The target is a bacterial Zn-ribbon domain-containing OB-fold protein: MAKHDYDFSNLNPTATVLRKLDPIVIEKPRAPIHIHTYGGESPFFRGLTEGKLLATRCVNKKCKPAGKEGHVFLPPRVYCPDCLERTEWIDVTERARKTARIHTHITVAHPGAFNRVPIPCELISVEIEGVSTIIMSQLRGAKPEIGMPIEPVFETAHPTFTILDLAWVPRKA

The starting binder is a 114-residue nanobody: QVQLVESGGGLVQAEGSLRLSCLVSGDFSDFVTMGWYRQAPGKQREFVARIDPFGGTDYADSVRGRFTISKDNSKKTLYLQMGSLQPEDTAVYYCRLLNDPPYWGQGTQVTVSS

Here is the predicted structure of the unmutated complex.
């Protein structure tokens, strides 16, 4: 009979037998811990805690049209998906305040497994002038309409360091 | 709203060294890309060096191995250490902060004599 080298005695199972036979029923609580790194997107989440919306821009002359700003990515892309060259980080907070609009929307009536936003909530996709991509976020304080002018608001007092630090409200005239 | 003040330029002999500084003040994020550009007389402004929020750097081929970009976020200062200077490095050097719209400093003159 082969013996295993591995020592299982450090395991601390918490299973409780609820029924011994026909069938056996046990309770085993689980509290998985997920450790996430944002990798190259870390500046975006740090920016949210400072009230800043940080994007990336392709600066490869071979990739961008002559005389025009290169593609701007939000959420950020550390490398341009078209040319694969390294991007530059740019603060687009003021552009967003002046030009952001709802592209599409949906009302979420039932939370997902990790949804920490009160339901019902308004999930929106946001377009910003000169930004090549669409960012998904939440609308607060109004019923959404396609094309509605909006502006970003930030959780800077008690940040979560997640996308939940960003939300959108109707833009004041 | 954001000010960029370059300093550290001057006259230096060939093969000499200079350290340029750019002090940034106002409402800006430390997590944008920052860089140095230069403009020689009669030429267009050209890229010299940039540093991203992770400390990753990129250089123009003409200065790679001779120049080093760095930053000190606590002092809000961007640096360019220039070594092995040649007369071709003579230019006005500008620092740049990648806000929208982008910010430029007023420039500092670097003159490299033979």
């Amino acid at each position: 009979m082969a013996k295993h080298d591995y020592d299982f005695s450090n395991l601390n199972p918490t299973a409780t037998v609820l029924r011994k036979l026909d069938p056996i029923v046990i309770e085993k609580p689980r509290a998985p811990i997920h450790i996430h790194t944002y990798g190259g997107e870390s500046p975006f989440f740090r920016g949210l805690t400072e009230g800043k919306l940080l994007a990336t821009r392709c600066v490869n002359k071979k990739c961008k049209p002559a005389g025009k700003e290169g593609h701007v990515f939000l959420p950020p892309r550390v490398y341009c998906p078209d040319c694969l060259e390294r991007t530059e980080w740019i603060d687009v907070t003021e552009r967003a305040r002046k030009t952001a609009r709802i592209h599409t929307h949906i009302t979420v009536a039932h939370p997902g497994a990790f949804n920490r936003v009160p339901i019902p909530c308004e999930l929106i996709s946001v377009e910003i002038e000169g930004v090549s991509t669409i960012i998904m976020s939440q609308l607060r304080g109004a019923k959404p309409e396609i094309g509605m002018p909006i502006e970003p608001v930030f959780e800077t007092a008690h940040p979560t360091f997640t996308i939940l630090d960003l939300a959108w409200v109707p833009r004041k005239a | 709203q954001v000010q960029l003040v370059e300093s550290g330029g001057g006259l230096v002999q060939a093969e000499g060294s200079l350290r340029l500084s750019c002090l940034v003040s106002g409402d800006f994020s430390d997590f944008v890309t920052m860089g140095w550009y230069r403009q020689a007389p009669g030429k267009q402004r050209e890229f010299v060096a940039r540093i991203d929020p992770f400390g990753g750097t990129d250089y123009a081929d003409s200065v790679r191995g001779r120049f080093t970009i760095s930053k000190d976020n606590s002092k809000k200062t961007l640096y360019l250490q220039m070594g092995s200077l040649q007369p071709e490095d003579t230019a006005v050097y500008y620092c740049r902060l990648l806000n929208d719209p982008p910010y430029w400093g007023q420039g500092t003159q670097v003159t490299v004599s033979s």

Numbering is sequential along each chain, not an antibody scheme. The target site includes a helical patch (P43, R46, E50), nearby K52, and a strand running from E88 to D91, preceded by R86. The binder starts with F31 in CDR1 and P53 and F54 in CDR2 against the helical patch. Its T33 in CDR1 and L98 and D100 in CDR3 pair backbone to backbone with the strand. All effects on binding described here, like the structures, come from computation rather than experiment.

Step 1 is L98N, and predicted binding is improved. The CDR3 leucine rests against target E88 and W89. Asparagine keeps the backbone pairing with target D91 and adds hydrogen bonds to E88 and the W89 backbone, so a small amide appears to suit this polar strand better than a hydrocarbon. The edit is carried forward.

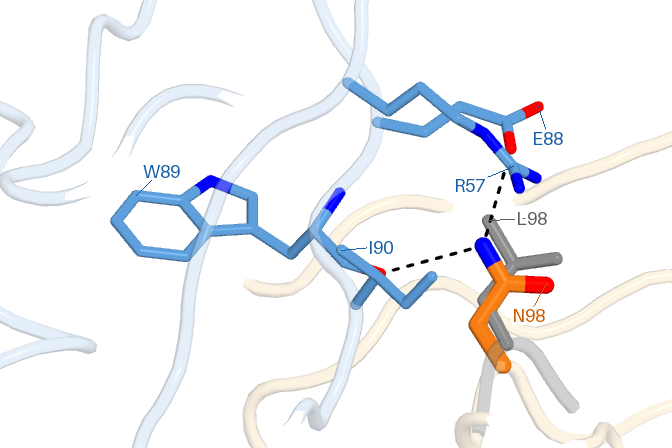
L98N is shown with the old side chain in gray, the new one in orange, and target R57, E88, W89 and I90 in blue. The close-ups each come from a single predicted structure, whose polar contacts are dashed; the discussion ignores those that don't recur across predictions.

Step 2, F28L+P53D, is computed to be strongly unfavorable. Binder F28 only grazes target K52, whereas P53 sits against target P43 and W89. The variant cannot be placed reliably, so its contacts are unknown. A carboxylate between those nonpolar rings is a plausible cost, but the edits are not separated. Neither is kept.

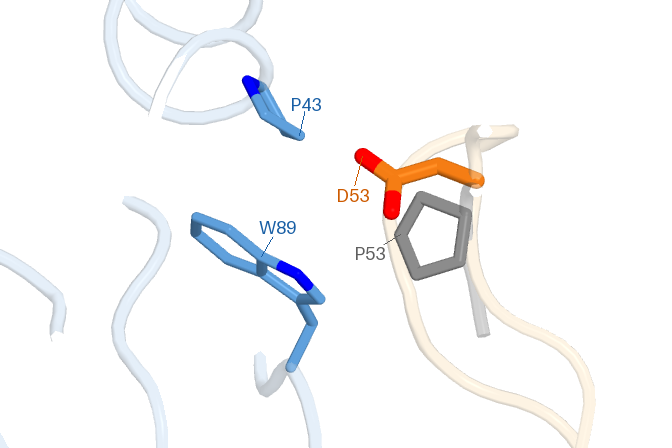
P53D is shown with target P43 and W89.

Step 3 makes D27Y+T33Y, and predicted binding is greatly reduced. In CDR1, D27 forms a salt bridge with target K52, while T33 touches target E88 and hydrogen-bonds to the W89 backbone. No dependable pose emerges with the tyrosines. Lost charge, crowding at the strand, or both could be responsible, and the pair is dropped.

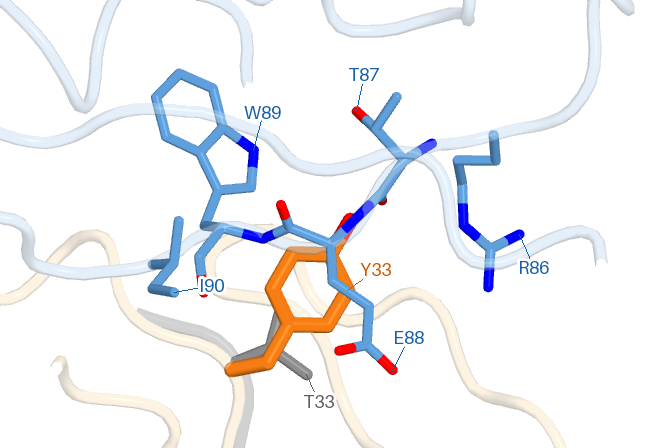
T33Y, laid onto the earlier design's pose, is shown with target R86, T87, E88, W89 and I90.

In step 4, T33L is computed to be very unfavorable, again leaving no trustworthy model of the complex. This isolates binder position 33. Leucine is larger than threonine and lacks its hydroxyl, which probably makes it a poor fit so close to the backbone of target W89. Threonine stays.

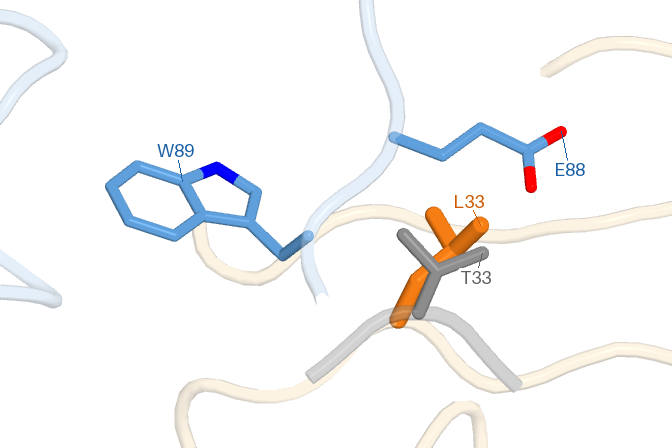
T33L is shown beside target E88 and W89.

Step 5, F31P, sharply reduces predicted binding. The binder's phenyl ring lies on target P43 and R46, and the proline variant has no well-defined placement. Proline removes the aromatic surface and restricts the CDR1 backbone, either of which might matter. The best design so far still carries only L98N.

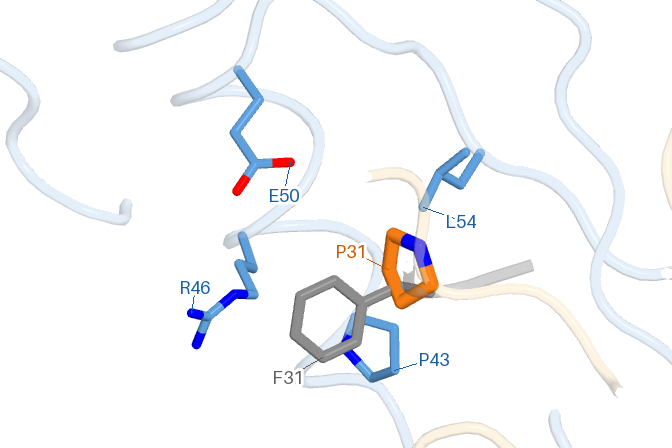
F31P is shown with target P43, R46, E50 and L54.

Step 6, F31Y+F54L, is computed to be favorable. Binder Y31 preserves the ring contacts with target P43 and R46, reaches E50, and adds a hydrogen bond to R46. Leucine at binder position 54 still touches target P43 and also meets G40. An aromatic ring with a polar tip seems well matched to this charged helix, although the gain cannot be assigned to either edit. Both are carried forward.

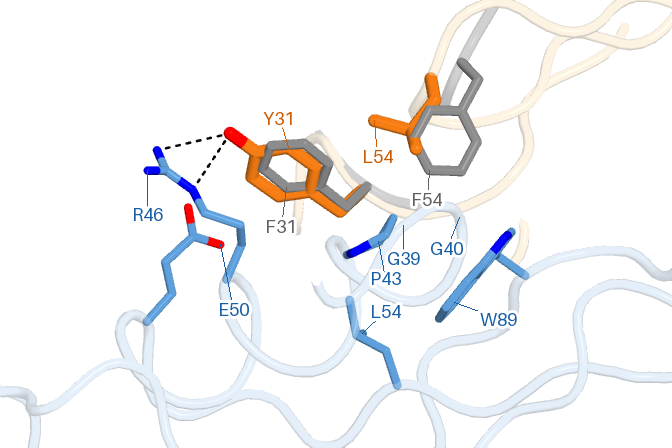
F31Y+F54L is shown with target residues including G40, P43, R46 and E50.

With L54F+P101R in step 7, predicted binding is improved. The pose shifts, and where the binder's leucine meets target G40 and P43, the restored phenylalanine spreads over P43, R46, G47 and E50. In CDR3, P101 has no steady contact, and R101 only brushes target R57 and E69. Binder Y31 leaves target P43 and R46 to hydrogen-bond with E50, binder S29 gains a hydrogen bond to target D91, and binder D27 loses its salt bridge. Broader packing on the helix may explain the gain, but earlier designs have F54 without this pose, so its surroundings probably matter too. The best design so far becomes F31Y+L98N+P101R.

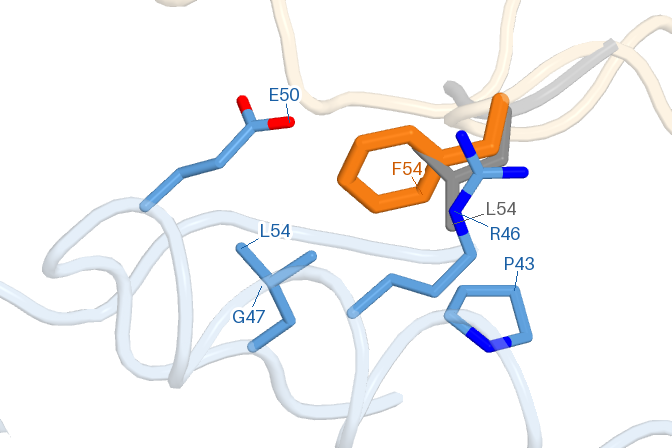
L54F, with the old binder laid onto the new pose, is shown with target P43, R46, G47, E50 and L54.

Step 8 is Y31T+D52S, which is computed to be strongly unfavorable. Binder T31 still lies against target K52 and L54, but hydrogen-bonds to D91 instead of E50. In CDR2, D52 forms a salt bridge with target R86 and rests on W89, whereas serine hardly reaches either. The lost charge pair is a likely cost, possibly alongside the lost ring. Both edits are discarded.

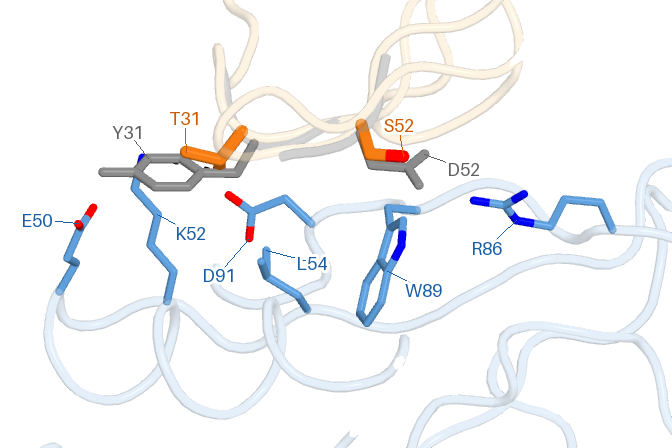
Y31T+D52S is shown with target E50, K52, L54, R86, W89 and D91.

Step 9 makes F54L+P102Q, and predicted binding is reduced. The binder's leucine falls back onto target G40 and P43, and CDR1 returns to its earlier contacts, giving up the hydrogen bonds to target E50 and D91. Binder position 102 is peripheral with either residue. This points toward position 54 as the cause, without isolating it. Neither edit is kept.

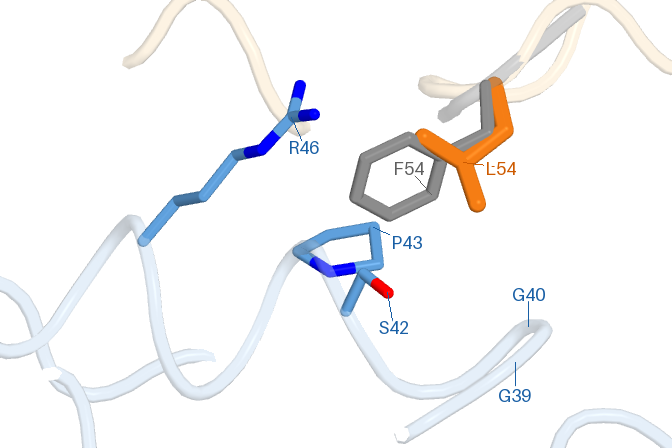
F54L, with the old binder laid onto the new pose, is shown with target G39, G40, S42, P43 and R46.

In step 10, F54G greatly reduces predicted binding. Glycine retains only a faint contact with target P43 out of the patch the ring covers, and binder S29 loses its hydrogen bond to target D91. New packing elsewhere apparently fails to compensate. This single edit supports a major role for binder F54, which stays.

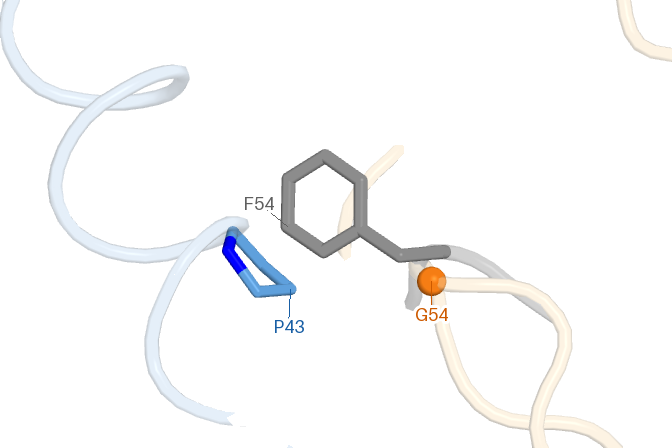
F54G, with the old binder laid onto the new pose, is shown beside target P43.

Step 11, T33N, is computed to be highly unfavorable. Asparagine still touches target E88 and W89 and hydrogen-bonds to the W89 backbone, but the backbone-to-backbone bond disappears. Binder R96 and N98 also lose packing against target E88 and I90, respectively. Polarity alone seems insufficient here, and threonine, whose compact shape may let the binder sit closer, is retained.

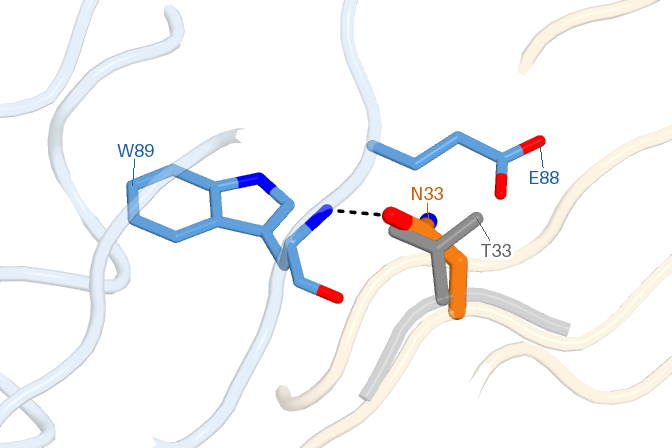
T33N is shown with target E88 and W89.

Step 12 combines Y31G+T33N, and predicted binding is sharply reduced. Glycine gives up the tyrosine's hydrogen bond to target E50 and its firm contacts with K52 and L54. The pose shifts, separating binder S29 from target D91. Binder N33 does keep the backbone pairing with target W89 here, so breaking that bond cannot explain both asparagine results. The pair is dropped.

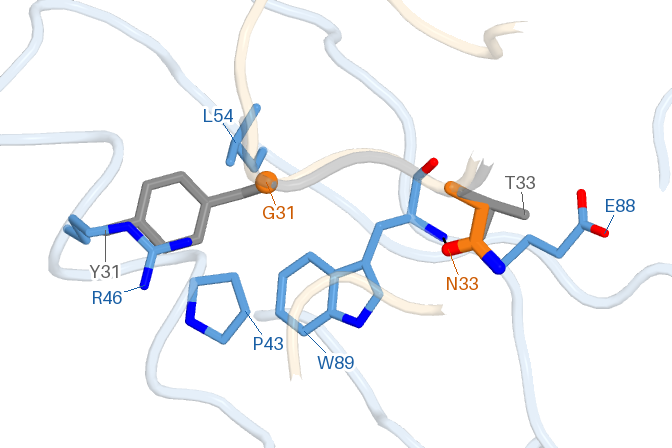
Y31G+T33N, with the old binder laid onto the new pose, is shown with target P43, R46, L54, E88 and W89.

Step 13, F54W+D58W, is computed to be very unfavorable. In a shifted pose, binder W54 meets only target G40 and P43, covering less of the helix despite its size. Binder W58 rests against target R86 but cannot replace the aspartate's salt bridge. Poorer shape fit and lost charge may both contribute, and neither edit is kept.

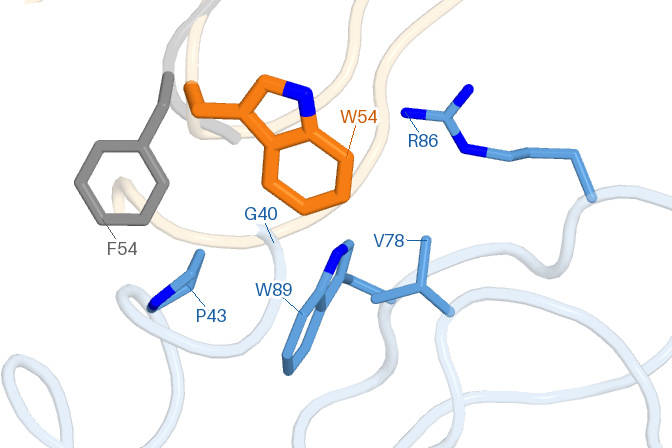
F54W, with the old binder laid onto the new pose, is shown with target G40, P43, V78, R86 and W89.

In step 14, P53V reduces predicted binding by a wide margin. Valine touches target L54 and W89 just as proline does. Binder T33 loses packing against target W89 and binder Y31 gains some against D91, which hardly explains so large an effect. Proline may hold CDR2 in a useful shape, and it stays.

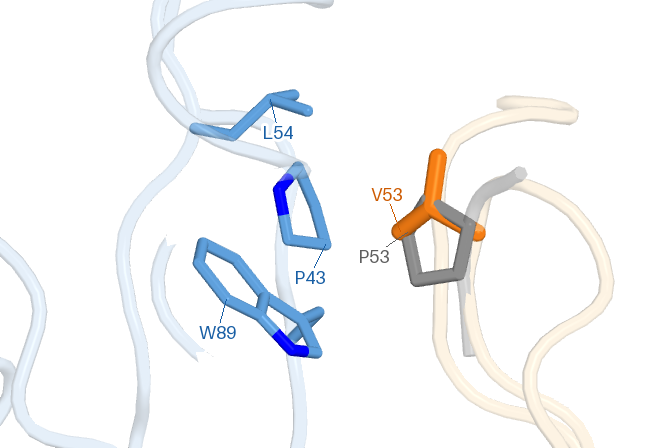
P53V is shown with target P43, L54 and W89.

Step 15 is D52R, which is computed to be strongly unfavorable. The salt bridge to target R86 gives way to positive charges side by side, and packing against W89 is lost. The pose shifts, and CDR1 loses its hydrogen bonds to target E50 and D91. Salt bridges gained elsewhere apparently cannot offset these losses and the likely repulsion. The edit is discarded.

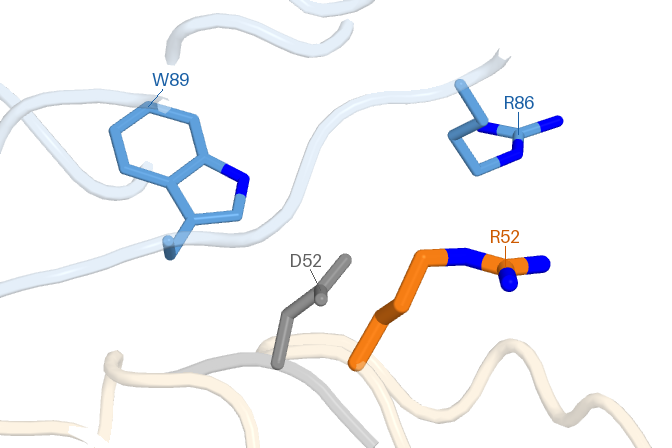
D52R is shown beside target R86 and W89.

With D52E in step 16, predicted binding is essentially unchanged. Glutamate preserves both the salt bridge to target R86 and the contact with W89. Together with the serine and arginine variants, this suggests that negative charge matters more than exact length at binder position 52. The best design so far keeps aspartate.

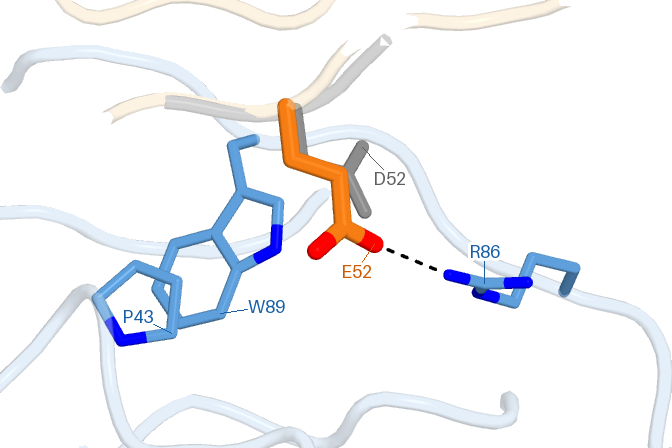
D52E is shown with target P43, R86 and W89.

The overall best is F31Y+L98N+P101R from step 7, with a confidently modelled interface and predicted binding greatly improved over the start: QVQLVESGGGLVQAEGSLRLSCLVSGDFSDYVTMGWYRQAPGKQREFVARIDPFGGTDYADSVRGRFTISKDNSKKTLYLQMGSLQPEDTAVYYCRLNNDRPYWGQGTQVTVSS

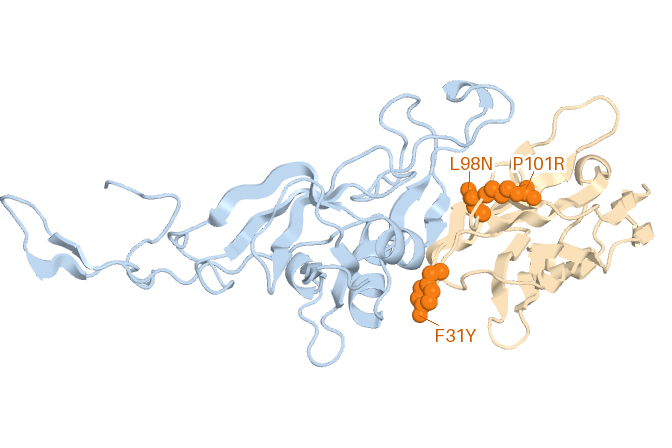
The final complex is shown with the target in pale blue, the binder in pale orange, and side chains that differ from the start as orange spheres.

The predictions favor a binder that meets the target's strand with compact polar residues: threonine at 33 against the W89 backbone, and asparagine at 98, which in the final pose hydrogen-bonds to target R57 and E88. Binder Y37 and R96 also engage E88, though neither is varied. At the helix they favor aromatic residues, with binder F54 lying across target P43, R46, G47 and E50, and binder Y31 hydrogen-bonding to E50. They also favor proline at binder position 53 against target L54 and W89, and either acid at 52 facing target R86, probably supported by binder D58. The contribution of binder R101 remains unresolved. The changes to avoid are larger side chains at 33, loss of the ring at 31 or 54, replacement of P53, and positive charge at 52, and probably also tryptophan at 54 or 58.